User: The target is the DNA uptake protein ComE-like DNA-binding protein from Halomonas.

Target sequence: MASQARDCIDLNSASVERLDELPHVGPARAEDIVRGRPWASPDELTRIGGIGSGRFEDIQESGLLCR

Starting nanobody: QVQLQESGGGLVQPGGSLRLSCIASGRTSSTDFVGWFRQVPGKERTFVSGIKWDDGDTYYVNSVKGRFTISRDRAKNTVYLQMNSLKPEDTAVYYCAARYGPTLDRYWGQGTQVTVSS

Model: All structures and binding effects here are computed predictions, not measurements.

User: The first trial changes binder arginine 99 to glutamine, numbering sequentially along each chain. In CDR3, Arg99 hydrogen-bonds to the backbone of target Gly36 and Pro38 and forms a salt bridge with target Glu44. Claim: this variant is a better binder than its parent, the starting design. Agree or disagree?

Model: Disagree; it is predicted to bind far worse. No reliable binding pose emerges, perhaps because glutamine lacks arginine's reach and charge. Arg99 stays.

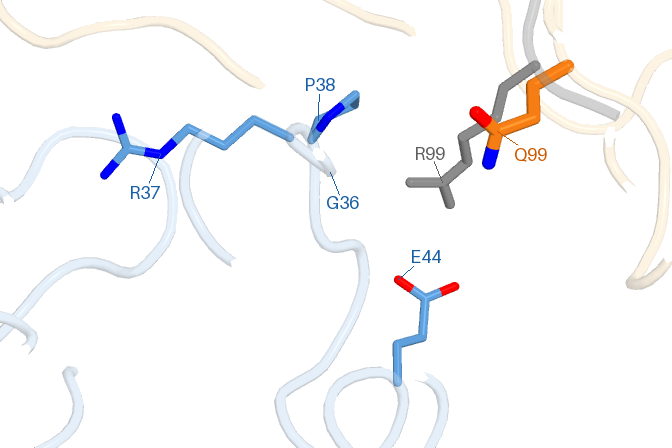
Arginine 99 to glutamine, overlaid on the parent's pose, with the old side chain gray, the new one orange and target Gly36, Pro38 and Glu44 blue. Only one of the repeated predictions is pictured each time, with dashes for its possible hydrogen bonds; the text follows the consensus of the predictions, so the two can differ.

User: Binder Gly101, in CDR3, hydrogen-bonds through its backbone to target Arg47. Should I expect glycine 101 to tryptophan to leave binding intact, or change it?

Model: Expect a change for the better. Trp101 lies against target Glu44 and Arg47, and its broad ring probably covers surface that glycine cannot reach. This variant becomes the parent.

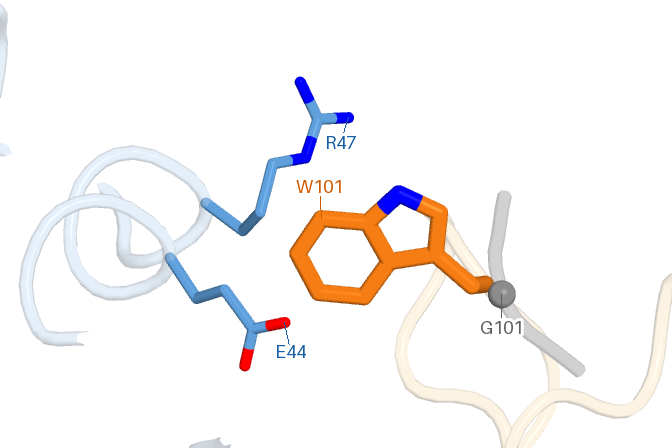
Glycine 101 to tryptophan, with target Glu44 and Arg47.

User: Binder Tyr59, in CDR2, rests against target Pro38 and Ala40. Would tyrosine 59 to phenylalanine tighten or loosen the grip?

Model: Neither, according to the prediction. Phe59 touches the same residues, suggesting that the hydroxyl is dispensable in this parent. The mutation is not carried forward.

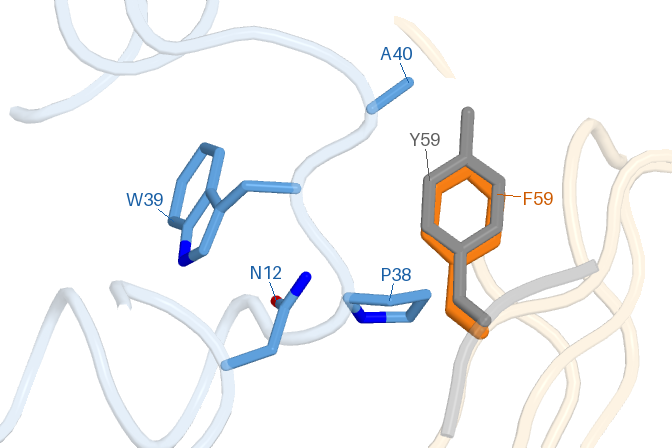
Tyrosine 59 to phenylalanine, with target Pro38 and Ala40.

User: Now pair threonine 31 to isoleucine with tyrosine 59 to phenylalanine. Binder Thr31, in CDR1, has no lasting target contact, while Tyr59 meets target Pro38 and Ala40. After both mutations, how well does it bind?

Model: Far less well than before, by prediction, and no convincing pose appears. Since Phe59 alone is tolerated, Ile31 seems responsible, either by itself or in combination, though the contacts do not explain why. The parent stands.

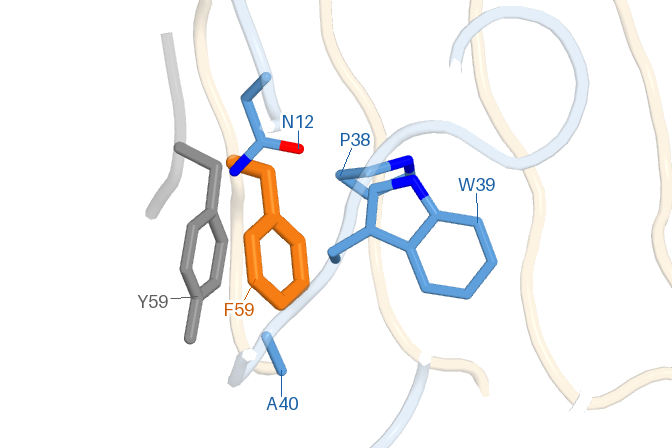
Tyrosine 59 to phenylalanine in the paired variant, with target Pro38 and Ala40.

User: Next come phenylalanine 33 to valine and aspartate 105 to glutamine. Binder Phe33, in CDR1, touches target Pro38 and Ala40; Asp105, in CDR3, has no consistent target partner. True or false: this variant binds less tightly than the parent.

Model: False; it is predicted to bind far more tightly. Val33 touches only target Pro38, and Gln105 still has no steady partner. A smaller side chain may seat better against the proline, or removing a charge may help CDR3, but neither mutation is tested alone. Both enter the parent.

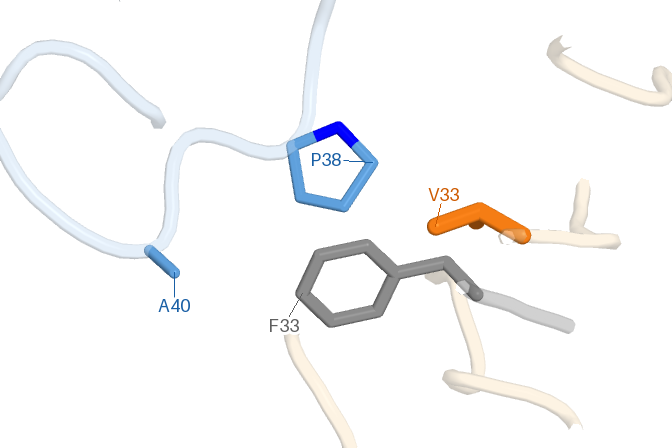
Phenylalanine 33 to valine, with target Pro38 and Ala40.

User: In this parent, Thr31 still makes no regular target contact and Tyr59 still meets target Pro38 and Ala40. Does threonine 31 to isoleucine plus tyrosine 59 to phenylalanine give better affinity here?

Model: No, far poorer predicted affinity. Ile31 finds no steady partner, and Phe59 switches to target Asn12. Binder Val61 loses its contact with target Ser13, and Asn62 its backbone hydrogen bond there. Binder Arg99 gains a salt bridge to target Glu44, while binder Arg106 takes over its bond to target Gly36. The pair appears to disturb contacts well beyond its own positions, and is dropped.

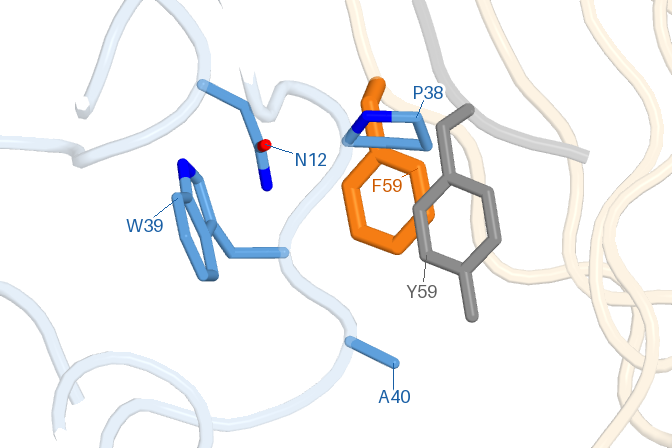
Tyrosine 59 to phenylalanine, with target Asn12, Pro38 and Ala40.

User: Binder Arg106, in CDR3, hydrogen-bonds to the backbone of target Arg35 and Arg37. Claim: arginine 106 to glycine makes a better binder than the parent. Agree or disagree?

Model: Disagree; modelled binding is worse. Gly106 bonds backbone to backbone with target Arg35, and the binder repositions. Its Asp32 gains a salt bridge to target Arg47 and its Phe37 meets target Asn12 and Pro38, but its Phe47 leaves target Arg37 and Pro38, and Tyr59 also leaves that proline. The arginine side chain probably helps fix the orientation, and it stays.

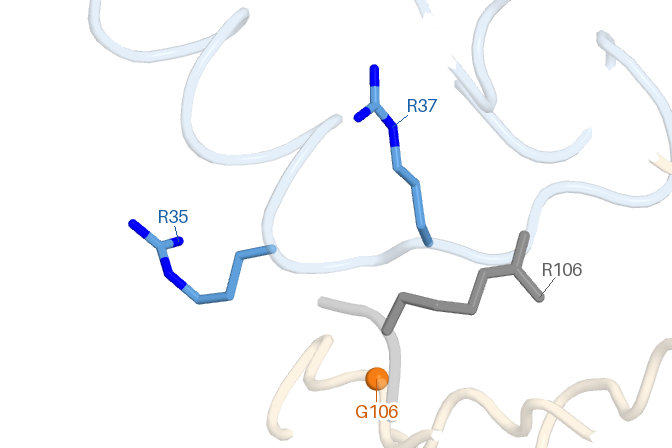
Arginine 106 to glycine, with the parent overlaid on the variant's pose beside target Arg35 and Arg37.

User: Binder Tyr59 lies against target Pro38 and Ala40. Should I expect tyrosine 59 to leucine to preserve binding, or change it?

Model: Expect a large change for the worse. Leu59 keeps only target Ala40, and the pose moves. Binder Val33 loses target Pro38, Asn62 loses its backbone bond to target Ser13, and Phe47 trades target Arg37 for Asn12, while binder Phe37 picks up target Arg37 and Pro38. A flat ring likely fits the proline better than branched leucine does. Tyr59 remains.

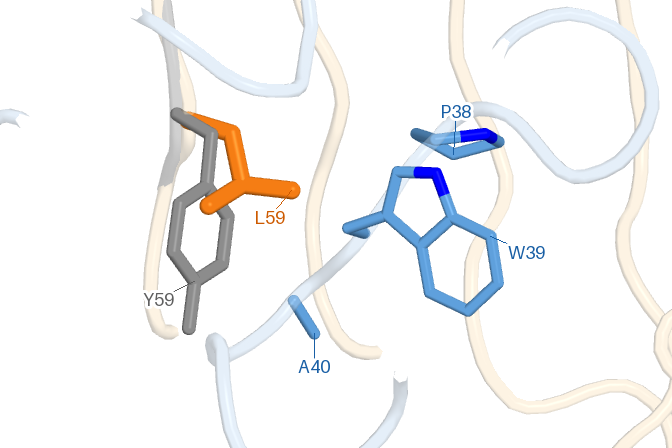
Tyrosine 59 to leucine, with the parent overlaid on the variant's pose beside target Pro38, Trp39 and Ala40.

User: Binder Tyr100, in CDR3, makes no persistent target contact. Would tyrosine 100 to aspartate tighten or loosen the grip?

Model: Tighten it, the prediction says. Asp100 makes no persistent contact either, so direct interactions do not explain the gain; an effect on loop shape or overall charge is possible. Asp100 joins the parent.

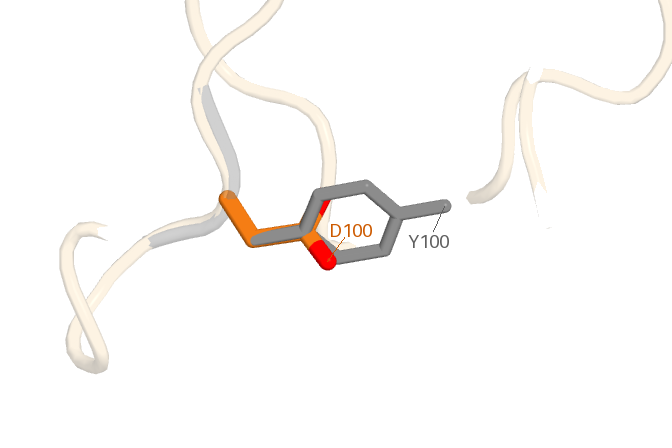
Tyrosine 100 to aspartate, with no target residue near enough to draw.

User: Take lysine 52 to histidine with leucine 104 to phenylalanine. Binder Lys52, in CDR2, only grazes target Ala40 and Glu44, while Leu104, in CDR3, nestles against target Trp39, Arg47 and Ile48. After these mutations, how well does it bind?

Model: It is expected to bind far less well, and cannot be placed reliably on the target. Phenylalanine may crowd the leucine's niche, but the histidine could equally be responsible. Neither is kept.

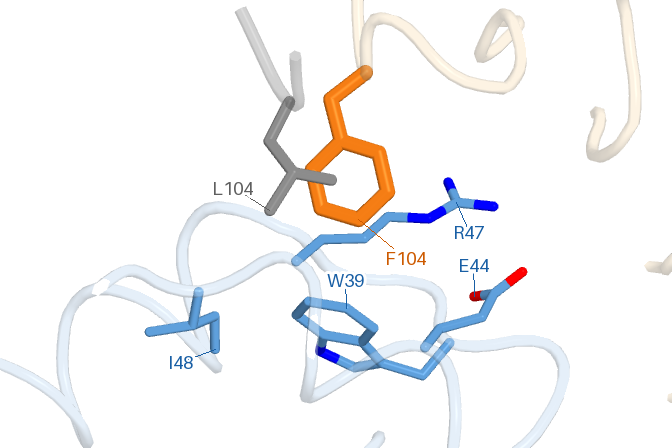
Leucine 104 to phenylalanine, with target Trp39, Arg47 and Ile48.

User: Consider arginine 106 to tyrosine, replacing the side chain that bonds to the backbone of target Arg35 and Arg37. True or false: this variant binds less tightly than the parent.

Model: True; computed binding is far weaker. Tyr106 bonds only to the backbone of target Arg37, and binder Leu104 loses target Ile48. A hydroxyl probably cannot span backbone sites as arginine's forked tip does. The parent is unchanged.

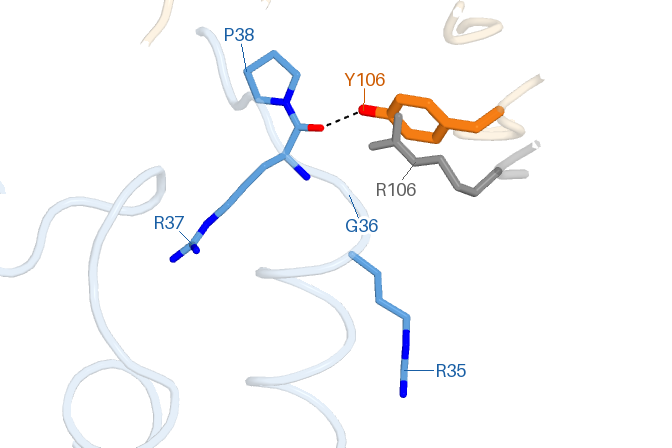
Arginine 106 to tyrosine, with target Arg35 through Pro38.

User: Binder Trp101 covers target Glu44 and Arg47. Does tryptophan 101 to valine give better affinity than the parent has?

Model: No, much poorer modelled affinity. Val101 has no stable target contact, and the binder sits differently. Its Tyr59 leaves target Pro38 and Ala40 for Asn12, and its Val61 leaves target Ser13. Binder Asp32 nears the like-charged target Glu44, while the binder's own Glu44 pairs with target Arg35. Valine seems too short to stand in for the ring, so Trp101 is retained.

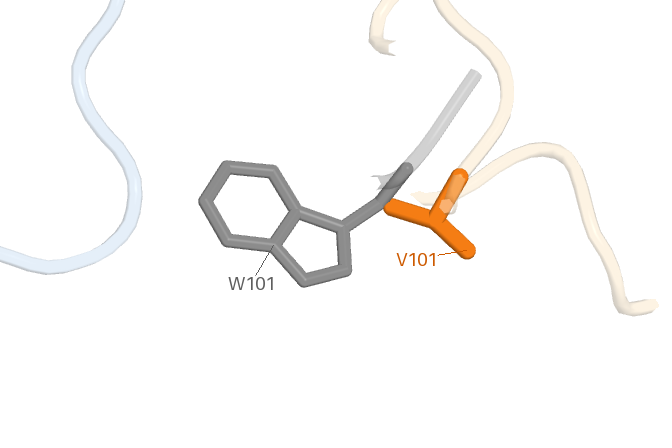
Tryptophan 101 to valine, with the parent overlaid on the variant's pose and no target residue near enough to draw.

User: Binder Pro102, in CDR3, leans on target Arg47. Claim: proline 102 to isoleucine improves on the parent. Agree or disagree?

Model: Disagree; predicted binding is far worse, with no dependable pose. Proline's rigidity may hold the loop so that binder Trp101 and Leu104 face the target. Pro102 stays.

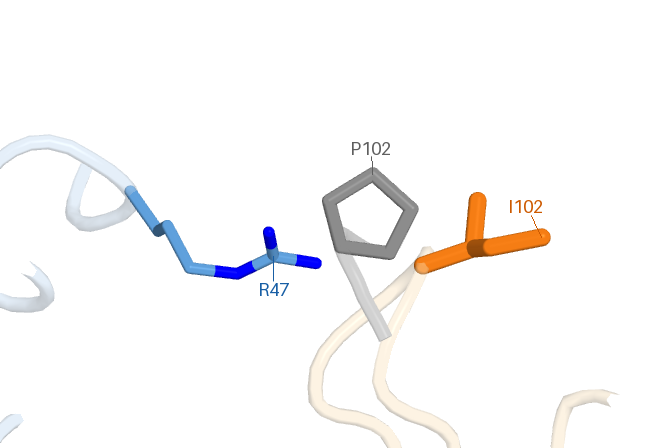
Proline 102 to isoleucine, with target Arg47.

User: Binder Lys52 just brushes target Ala40 and Glu44. Should I expect lysine 52 to tyrosine to leave binding intact, or change it?

Model: Expect it to become much worse. No clear pose emerges, and lysine's faint contacts hardly explain the loss. Its flexibility or its positive charge near target Glu44 might matter. The parent keeps Lys52.

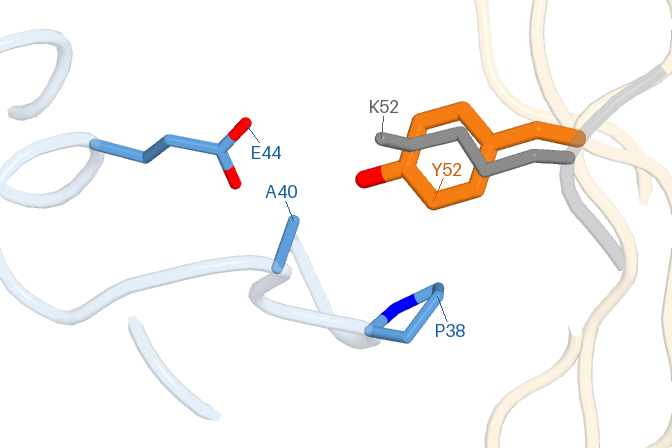
Lysine 52 to tyrosine, with target Pro38, Ala40 and Glu44.

User: Binder Lys52 skims target Ala40 and Glu44, and Tyr59 rests on target Pro38 and Ala40. Would lysine 52 to glycine plus tyrosine 59 to asparagine tighten or loosen the grip?

Model: Loosen it greatly, by prediction, leaving the pose uncertain. Losing the ring at 59 is a plausible cause, given the leucine result, but its effect cannot be separated from losing the lysine. Both mutations are dropped.

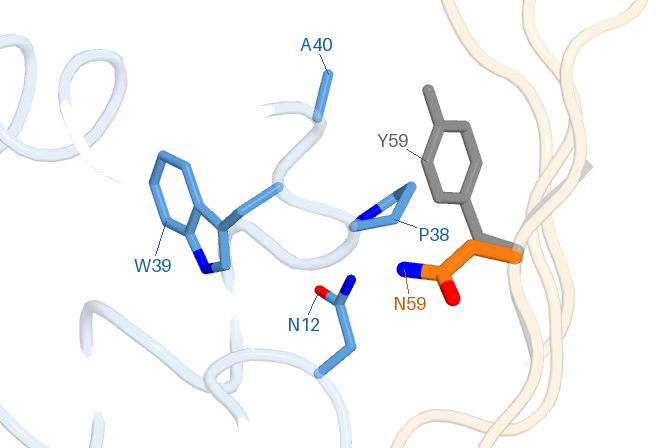
Tyrosine 59 to asparagine, overlaid on the parent's pose, with target Pro38 and Ala40.

User: Binder Arg106 bridges the backbone of target Arg35 and Arg37. After arginine 106 to glutamine, how well does the nanobody bind?

Model: Far less well, as modelled. Gln106 bonds only to the backbone of target Arg35, and binder Leu104 loses target Ile48. The shorter, neutral amide apparently cannot complete the bridge. The parent stands.

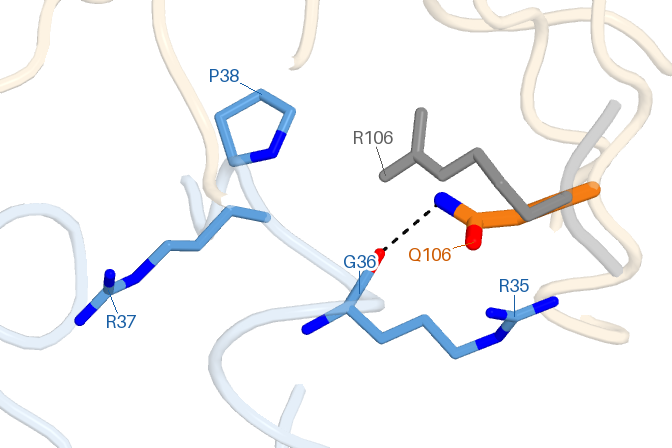
Arginine 106 to glutamine, with target Arg35 through Pro38.

User: Arginine 106 to serine replaces that same link to target Arg35 and Arg37. True or false: this variant binds less tightly than the parent.

Model: True; it is predicted to bind far less tightly, with no trustworthy pose, and is not kept. Serine presumably lacks the reach and charge, although that does not explain why glycine costs less in an earlier parent.

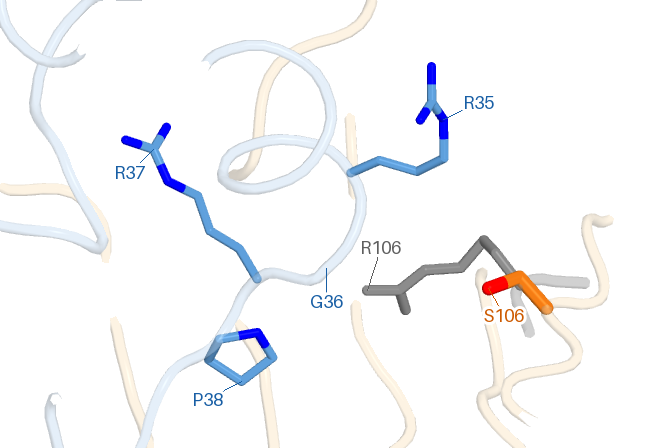
Arginine 106 to serine, overlaid on the parent's pose, with target Arg35 through Pro38.

User: Which design is best overall?

Model: The predictions favor this sequence: QVQLQESGGGLVQPGGSLRLSCIASGRTSSTDVVGWFRQVPGKERTFVSGIKWDDGDTYYVNSVKGRFTISRDRAKNTVYLQMNSLKPEDTAVYYCAARDWPTLQRYWGQGTQVTVSS

It carries phenylalanine 33 to valine, tyrosine 100 to aspartate, glycine 101 to tryptophan and aspartate 105 to glutamine. Its predicted binding is far better than the starting design's, and its interface is modelled with confidence.

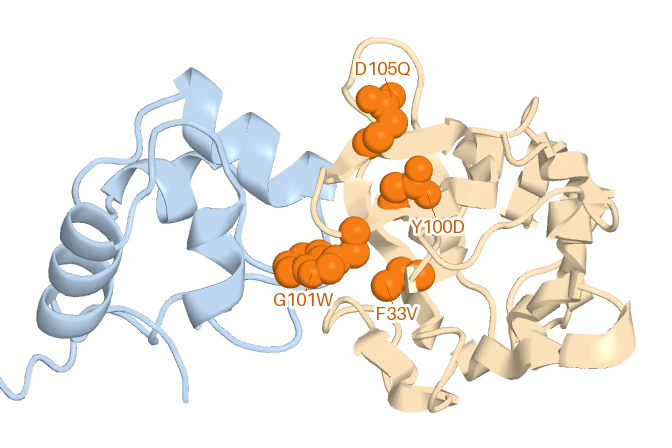
The final complex, with the target pale blue, the binder pale orange and side chains that differ from the start as orange spheres.

User: What does this target want from a binder?

Model: The predictions favor arginines at binder positions 99 and 106, whose long side chains donate hydrogen bonds to the target backbone from Arg35 to Pro38. Around target Pro38, they favor an aromatic ring at binder 59, alongside Val33 and framework Phe47. Around target Arg47, they favor a broad ring at binder 101 and proline at 102, with Leu104 also reaching target Trp39 and Ile48. Framework Phe37 meets target Arg35, and framework Val61 and Asn62 meet target Ser13, though no trial mutates these positions.

They also favor keeping binder Asp100 despite its lack of steady contact, and keeping Val33 and Gln105 together. They argue against replacing either arginine, swapping the rings at 59, 101 or 102 for branched aliphatic side chains, or combining Ile31 with Phe59. Light contact does not make a position free to change: every variant tried that replaces binder Lys52 is predicted to bind far worse.